User: What chemical problem does this site on the AMP-binding enzyme C-terminal domain-containing protein from Paenibacillaceae pose for a nanobody?

Target: MGCFDQDGYLYLLDRNKDMIIVNGANVYCSEVEAALSKHPLIVEIAVIGTPLPVEGEEVTAVVVLAPGSKLTIGQLQAFVQDRIAPHKIPTRMEIVESLARTSVGKIDKAAIRRPFWAGRTRMIN

Starting nanobody: QVQLVESGGGLVQAGDSLRLSCAASGRTSSTITMGWFRQAPGKERERVASIYLVIGYTDYADSVKGRFTISRDNAKRTLYLQMNTLKPEDTAVYYCAARENGRPYYWGQGTQVTVSS

Modelled complex:
Amino acid sequence: MGCFDQDGYLYLLDRNKDMIIVNGANVYCSEVEAALSKHPLIVEIAVIGTPLPVEGEEVTAVVVLAPGSKLTIGQLQAFVQDRIAPHKIPTRMEIVESLARTSVGKIDKAAIRRPFWAGRTRMIN
Amino acid sequence: QVQLVESGGGLVQAGDSLRLSCAASGRTSSTITMGWFRQAPGKERERVASIYLVIGYTDYADSVKGRFTISRDNAKRTLYLQMNTLKPEDTAVYYCAARENGRPYYWGQGTQVTVSS
């Protein structure tokens, strides 16, 4: 639940949606995750927003791949291009050995997101 | 390394058209996104247009939609920006940019576009 005044909605509570804003349009991470989870080489996925060098954020797919497999961002984009709208397609991919999890075993997006936003003025989720 | 060289800038009148070119050379096979950015005096650099090379998707800043068109000639490894119906507010140094997955942009040196009223 958030407070609403000029400074009242800073860091009290994030919105109840896991969402990225790309060029003024909303991108729901769960939609992108659902589409990419169908890729046969992707074992686990977390979709997050990460900062662009100049302004704004981009859709980033953080993936764990099947052992011994390789996947390029171009191959990921080609797989998903017919499944979701173009502005929702990840423009960055990070391959990791495992995804951070909470003590109860859920994927911890805040922990995954934090290194990408270090040094920024705002952190979301 | 990717090297980017812009050309086609100049002084034009409001309402005119201008086409910018960006020749890309060096190690270009890893590039997944290219774009045009601009920076007016005293302003921060802003995105003008982007193209995602694998899927061909293009995107534009609201201020230039309907007037500017980004395109690429893959055979020539050249990125273009067609700028129509130019306004004095479009006056800036225009930069070609290229990006590999997760890396900072490579930038050209920029080309000046000046639109007089």
């Amino acid at each position: 639940m958030g407070c609403f005044d000029q400074d009242g909605y800073l860091y009290l509570l994030d919105r109840n949606k896991d969402m990225i804003i790309v060029n003024g349009a909303n991108v729901y991470c769960s939609e992108v995750e659902a589409a990419l989870s169908k890729h046969p080489l992707i074992v686990e996925i977390a979709v997050i927003g990460t900062p662009l060098p100049v302004e704004g954020e981009e859709v980033t797919a953080v993936v764990v791949l099947a052992p011994g497999s390789k996947l390029t961002i171009g191959q990921l984009q080609a797989f998903v291009q017919d499944r979701i709208a173009p502005h929702k397609i990840p423009t960055r991919m990070e391959i990791v050995e495992s995804l951070a999890r909470t003590s109860v075993g859920k994927i911890d997006k805040a922990a995954i997101r934090r290194p990408f936003w270090a040094g920024r003025t705002r952190m979301i989720n | 390394q990717v090297q980017l060289v812009e050309s086609g800038g100049g002084l034009v009148q409001a309402g005119d058209s201008l086409r910018l070119s960006c020749a890309a050379s060096g190690r270009t096979s890893s590039t997944i996104t290219m774009g045009w950015f601009r920076q007016a005096p005293g302003k921060e650099r802003e995105r003008v247009a982007s193209i995602y090379l694998v899927i061909g998707y293009t995107d534009y800043a609201d201020s230039v939609k309907g007037r500017f068109t980004i395109s690429r000639d893959n055979a020539k490894r050249t990125l273009y920006l067609q700028m129509n119906t130019l306004k004095p507010e479009d006056t800036a140094v225009y930069y070609c940019a290229a990006r590999e997955n997760g890396r900072p942009y490579y930038w050209g040196q920029g080309t000046q576009v000046t639109v007089s009223s």

Expert: The site spans helices, strands and loops, mixing nonpolar side chains with amides and charges of both signs. A binder has to cover the greasy parts without burying polar groups unpartnered. All structures and binding effects here are computed, not measured, and may be mistaken. Numbering is sequential along each chain, and the template is the best design so far.

User: What happens to binding when the nanobody carries Y52->F and I55->N?

Expert: It probably deteriorates sharply. In the template's CDR2, Y52 rests against target T91, and I55 against the helix residues Q77 and Q81. The variant has no reliable pose. Losing either the hydroxyl or the branched nonpolar side chain could be responsible.

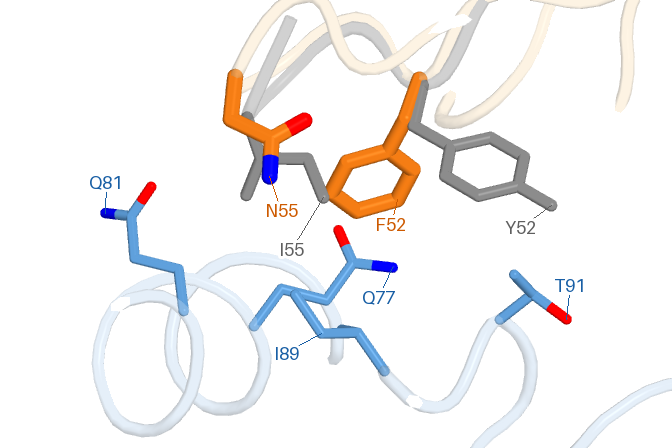
Y52->F and I55->N, laid onto the template's pose near target Q77, Q81, I89 and T91, with old side chains gray, new ones orange and target residues blue. The close-ups each come from a single predicted structure, whose polar contacts are dashed; a bond that most other predictions lack is treated as absent in the text.

User: Does R99->V enhance binding?

Expert: No, predicted binding falls steeply, and the complex becomes uncertain. R99 in CDR3 forms a salt bridge with target E58 while lying near the positive target R92. Valine removes both attraction and repulsion, so the bridge apparently matters more.

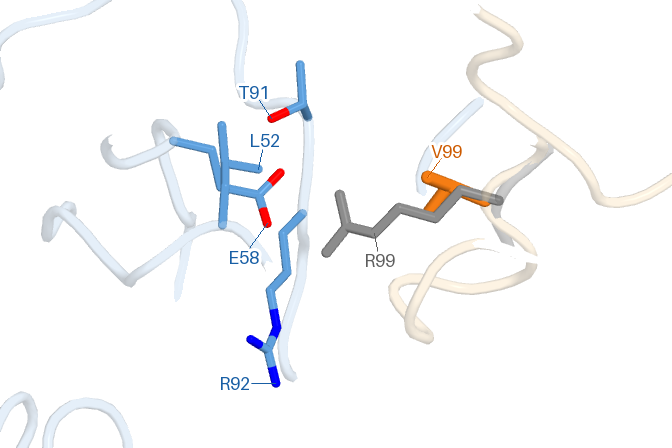
R99->V, laid onto the template's pose near target L52, E58, T91 and R92.

User: Which way do V54->H and N101->M shift affinity?

Expert: Downward, likely by a lot, with no dependable pose. Binder V54 in CDR2 fits against target G74, where histidine may be too bulky. N101 in CDR3 touches target I73 and hydrogen-bonds to the M93 backbone, which methionine's side chain cannot mimic. Either mutation could explain it.

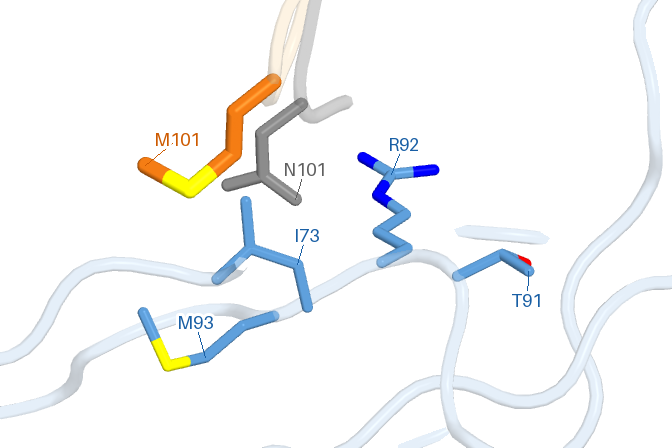
N101->M, laid onto the template's pose near target I73, T91, R92 and M93.

User: If the template acquires G102->E, where does binding move?

Expert: Far downward, most likely. G102 in CDR3 only grazes target R92. Glutamate might seem a natural partner for that arginine, yet no convincing complex emerges. The loop may need glycine's small size or backbone freedom.

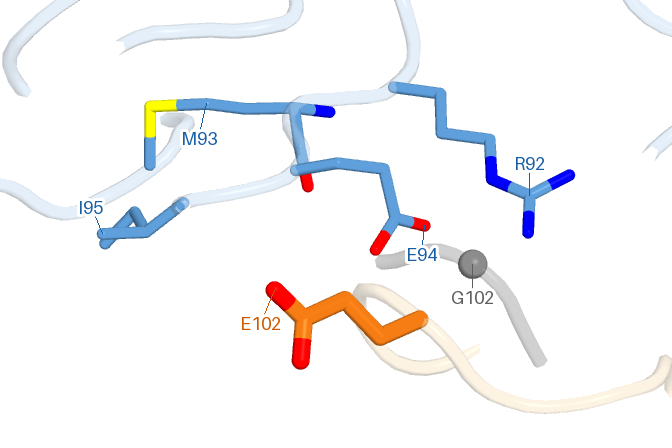
G102->E beside target R92, M93, E94 and I95.

User: True or false: a variant with Y57->F, D59->F, N101->L and G102->T would outperform the template.

Expert: False, it is predicted to do much worse, without a settled pose. In CDR2, Y57 lies on target P86 and D59 hydrogen-bonds to target N23. The variant gives up the side chains that bond to N23 and the M93 backbone, and replaces the CDR3 glycine, so no single cause stands out.

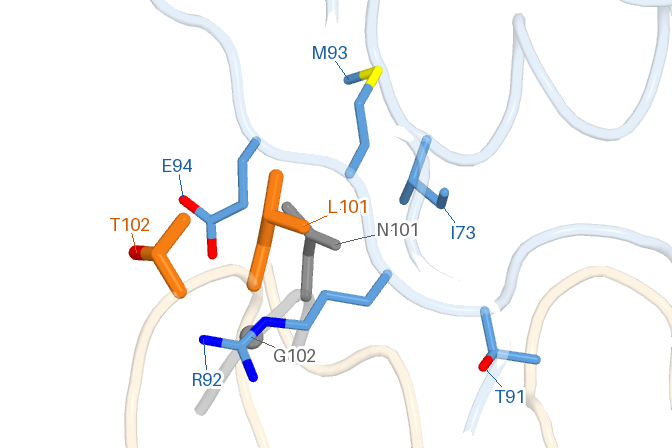
N101->L and G102->T near target I73, T91, R92, M93 and E94.

User: What happens with G102->Q?

Expert: Binding probably deteriorates badly, and the pose is again unreliable. Neutral glutamine fares like glutamate beside target R92, which points to crowding or loop shape more than charge.

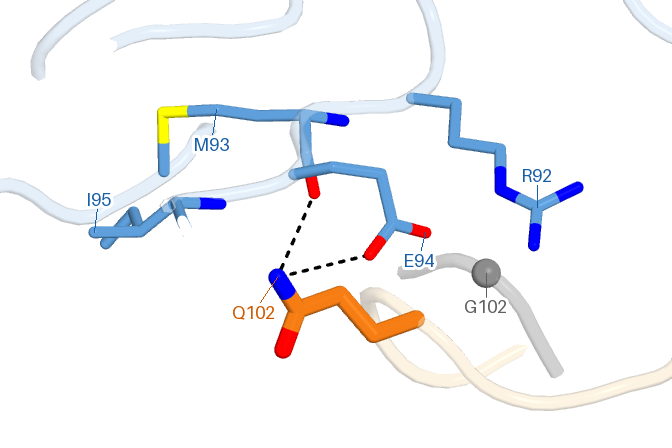
G102->Q beside target R92, M93, E94 and I95.

User: Do Y57->F and D59->A together enhance binding?

Expert: Yes, predicted binding improves, and this becomes the template. F57 still covers target P86, while A59 gives up the hydrogen bond to N23. Elsewhere, binder Y105 leaves target P53 and hydrogen-bonds to target E55, which framework F37 now touches too. Binder R99 also moves clear of target R92. This resettling may explain the gain, but neither mutation can be credited alone.

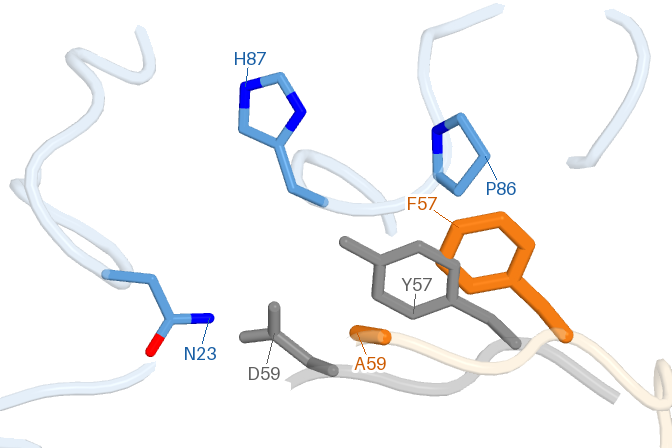
Y57->F and D59->A near target N23, P86 and H87.

User: Predict the direction in which Y105->R shifts affinity.

Expert: Upward; affinity likely rises substantially, making this the template. Y105 in CDR3 leans on target L52 and E55 and hydrogen-bonds to the latter. Arginine keeps the L52 contact, forms a salt bridge with E55 and hydrogen-bonds to the P53 backbone. Its long stem and charged tip seem well matched to this partly greasy, partly acidic patch.

Binder Y52 and I55 also gain contacts with target I89 and A78, respectively, although F37 loses E55 and R99 is near R92 again.

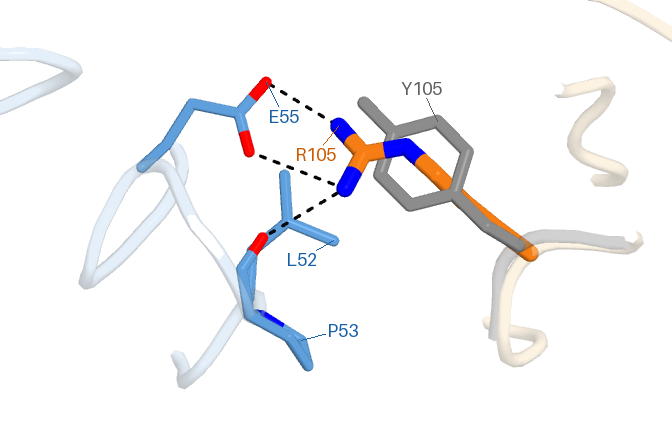
Y105->R beside target L52, P53 and E55.

User: Suppose the template acquires F57->Y. Where does binding go?

Expert: Probably nowhere, so the template stays. Both rings sit on target P86, and the hydroxyl appears to make little difference.

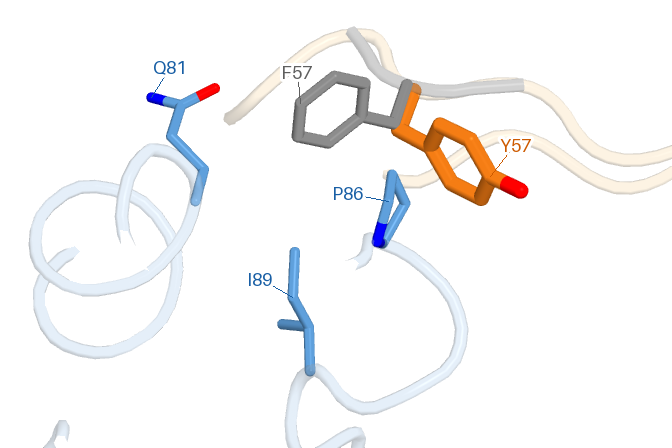
F57->Y near target Q81, P86 and I89.

User: True or false: I32->F with Y52->R would outperform the template.

Expert: False, it is expected to fall far short, with no trustworthy pose. I32 in CDR1 meets target I73, and binder Y52 covers target I89 and T91. Phenylalanine may crowd the first contact, or arginine may bring an unwelcome charge to the second.

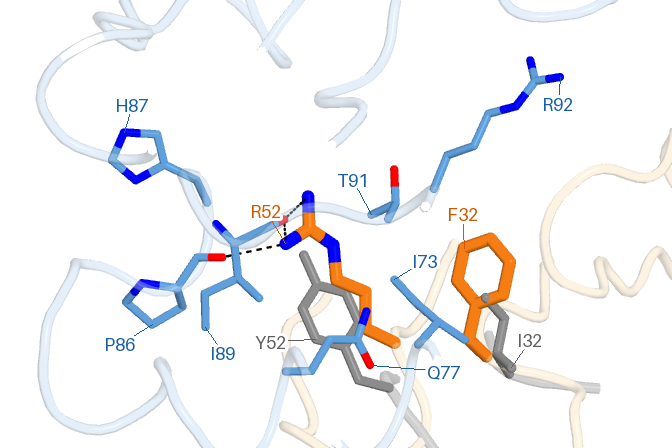
I32->F and Y52->R near target I73, Q77, I89, T91 and R92.

User: What happens when the binder carries F57->T?

Expert: Binding probably deteriorates greatly, and the binder's placement becomes uncertain. Aromatic rings stack well on proline, and threonine likely offers too little surface to replace the ring on target P86.

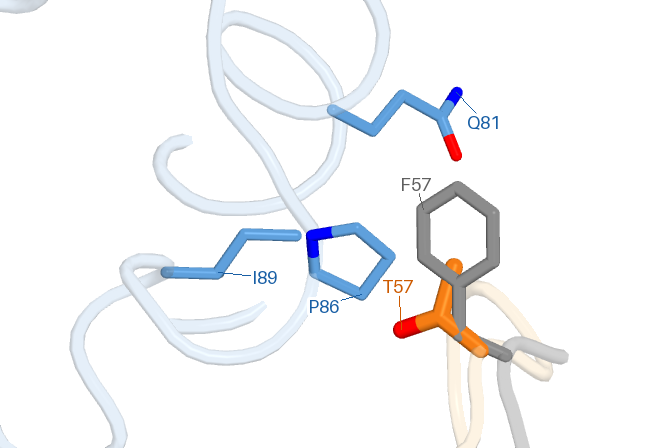
F57->T near target Q81, P86 and I89.

User: Does T33->I enhance binding?

Expert: No, predicted binding is about the same, and the template is kept. T33 in CDR1 has no lasting target contact. Isoleucine reaches target T91, but that extra touch brings no evident benefit by itself.

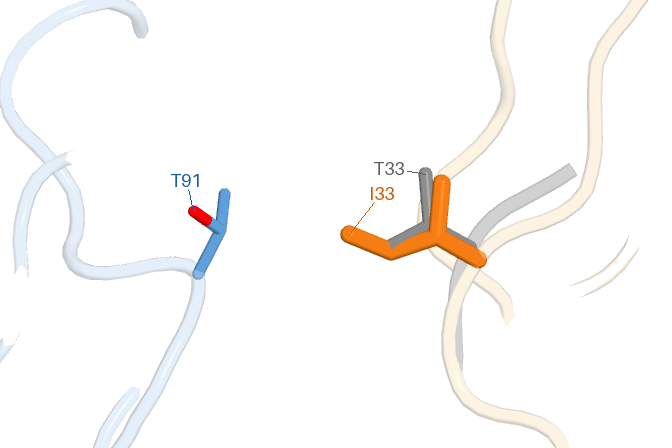
T33->I beside target T91.

User: Which way does F57->S shift affinity?

Expert: Downward, likely a long way, again with no clear pose. Serine, like threonine, is small and polar. Since phenylalanine and tyrosine both serve, the ring against target P86 seems to be what counts.

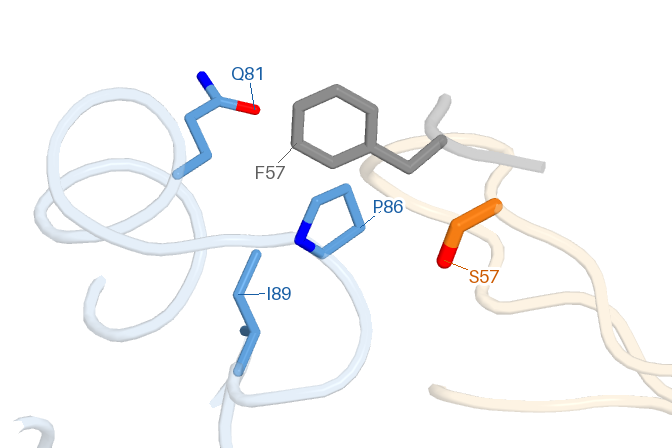
F57->S near target Q81, P86 and I89.

User: If the template acquires F57->Y and P104->D, where does binding move?

Expert: Downward, most likely. Y57 keeps the contact with target P86 and is neutral alone, so suspicion falls on P104->D in CDR3. Neither proline nor aspartate steadily touches the target there, so contacts do not explain the drop. Proline may help shape the loop next to R105.

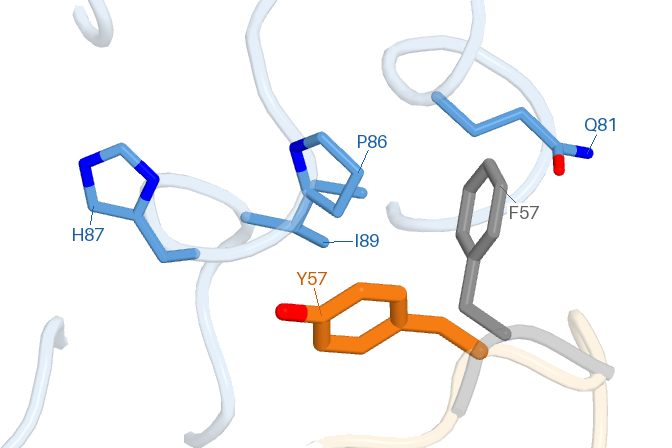
F57->Y near target Q81, P86, H87 and I89.

User: True or false: a variant with T31->I, T33->I, F57->Y and A59->D would outperform the template.

Expert: True, it is predicted to bind better and becomes the template. Binder I33 gains target T91, Y57 stays on P86, and D59, where alanine made no steady contact, just brushes N23. Position 31 in CDR1 has no stable contact before or after. Binder R99 is no longer close to target R92, which may ease repulsion. T33->I and F57->Y are each neutral alone and the other two are untested alone, so the source of the gain is unresolved.

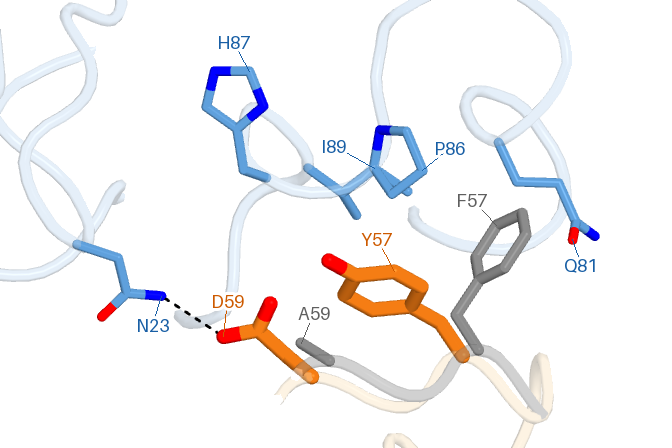
F57->Y and A59->D near target N23, Q81, P86, H87 and I89.

User: Which design is best overall, and what does this target want?

Expert: That last variant, which has a confidently modelled interface and is predicted to bind far better than the start. Positions 57 and 59 are back to their original residues, leaving T31->I, T33->I and Y105->R.

Final nanobody: QVQLVESGGGLVQAGDSLRLSCAASGRTSSIIIMGWFRQAPGKERERVASIYLVIGYTDYADSVKGRFTISRDNAKRTLYLQMNTLKPEDTAVYYCAARENGRPRYWGQGTQVTVSS

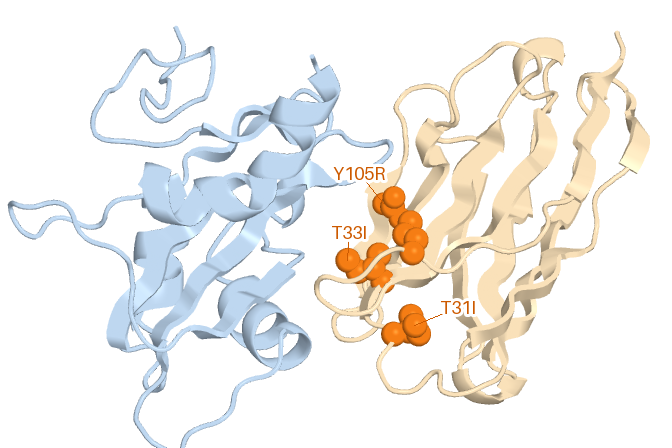
The whole final complex, target pale blue and binder pale orange, with side chains that differ from the start as orange spheres.

The predictions favor two arginines in CDR3, R99 for target E58 and R105 for target E55 and the P53 backbone. They also favor an aromatic ring, phenylalanine or tyrosine, at binder position 57 over target P86.

Nonpolar packing surrounds these anchors: binder I32 on target I73, Y52 on I89 and T91, V54 on G74, I55 along Q77, A78 and Q81, and F37 on the target's V54. Binder N101 adds a hydrogen bond to the target's M93 backbone. These are sensible to keep, though none is tested alone. Position 59 accepts alanine or aspartate.

The predictions argue against small polar residues at binder position 57, removing the arginine at 99, putting a side chain on G102 and, less directly, replacing P104 with aspartate.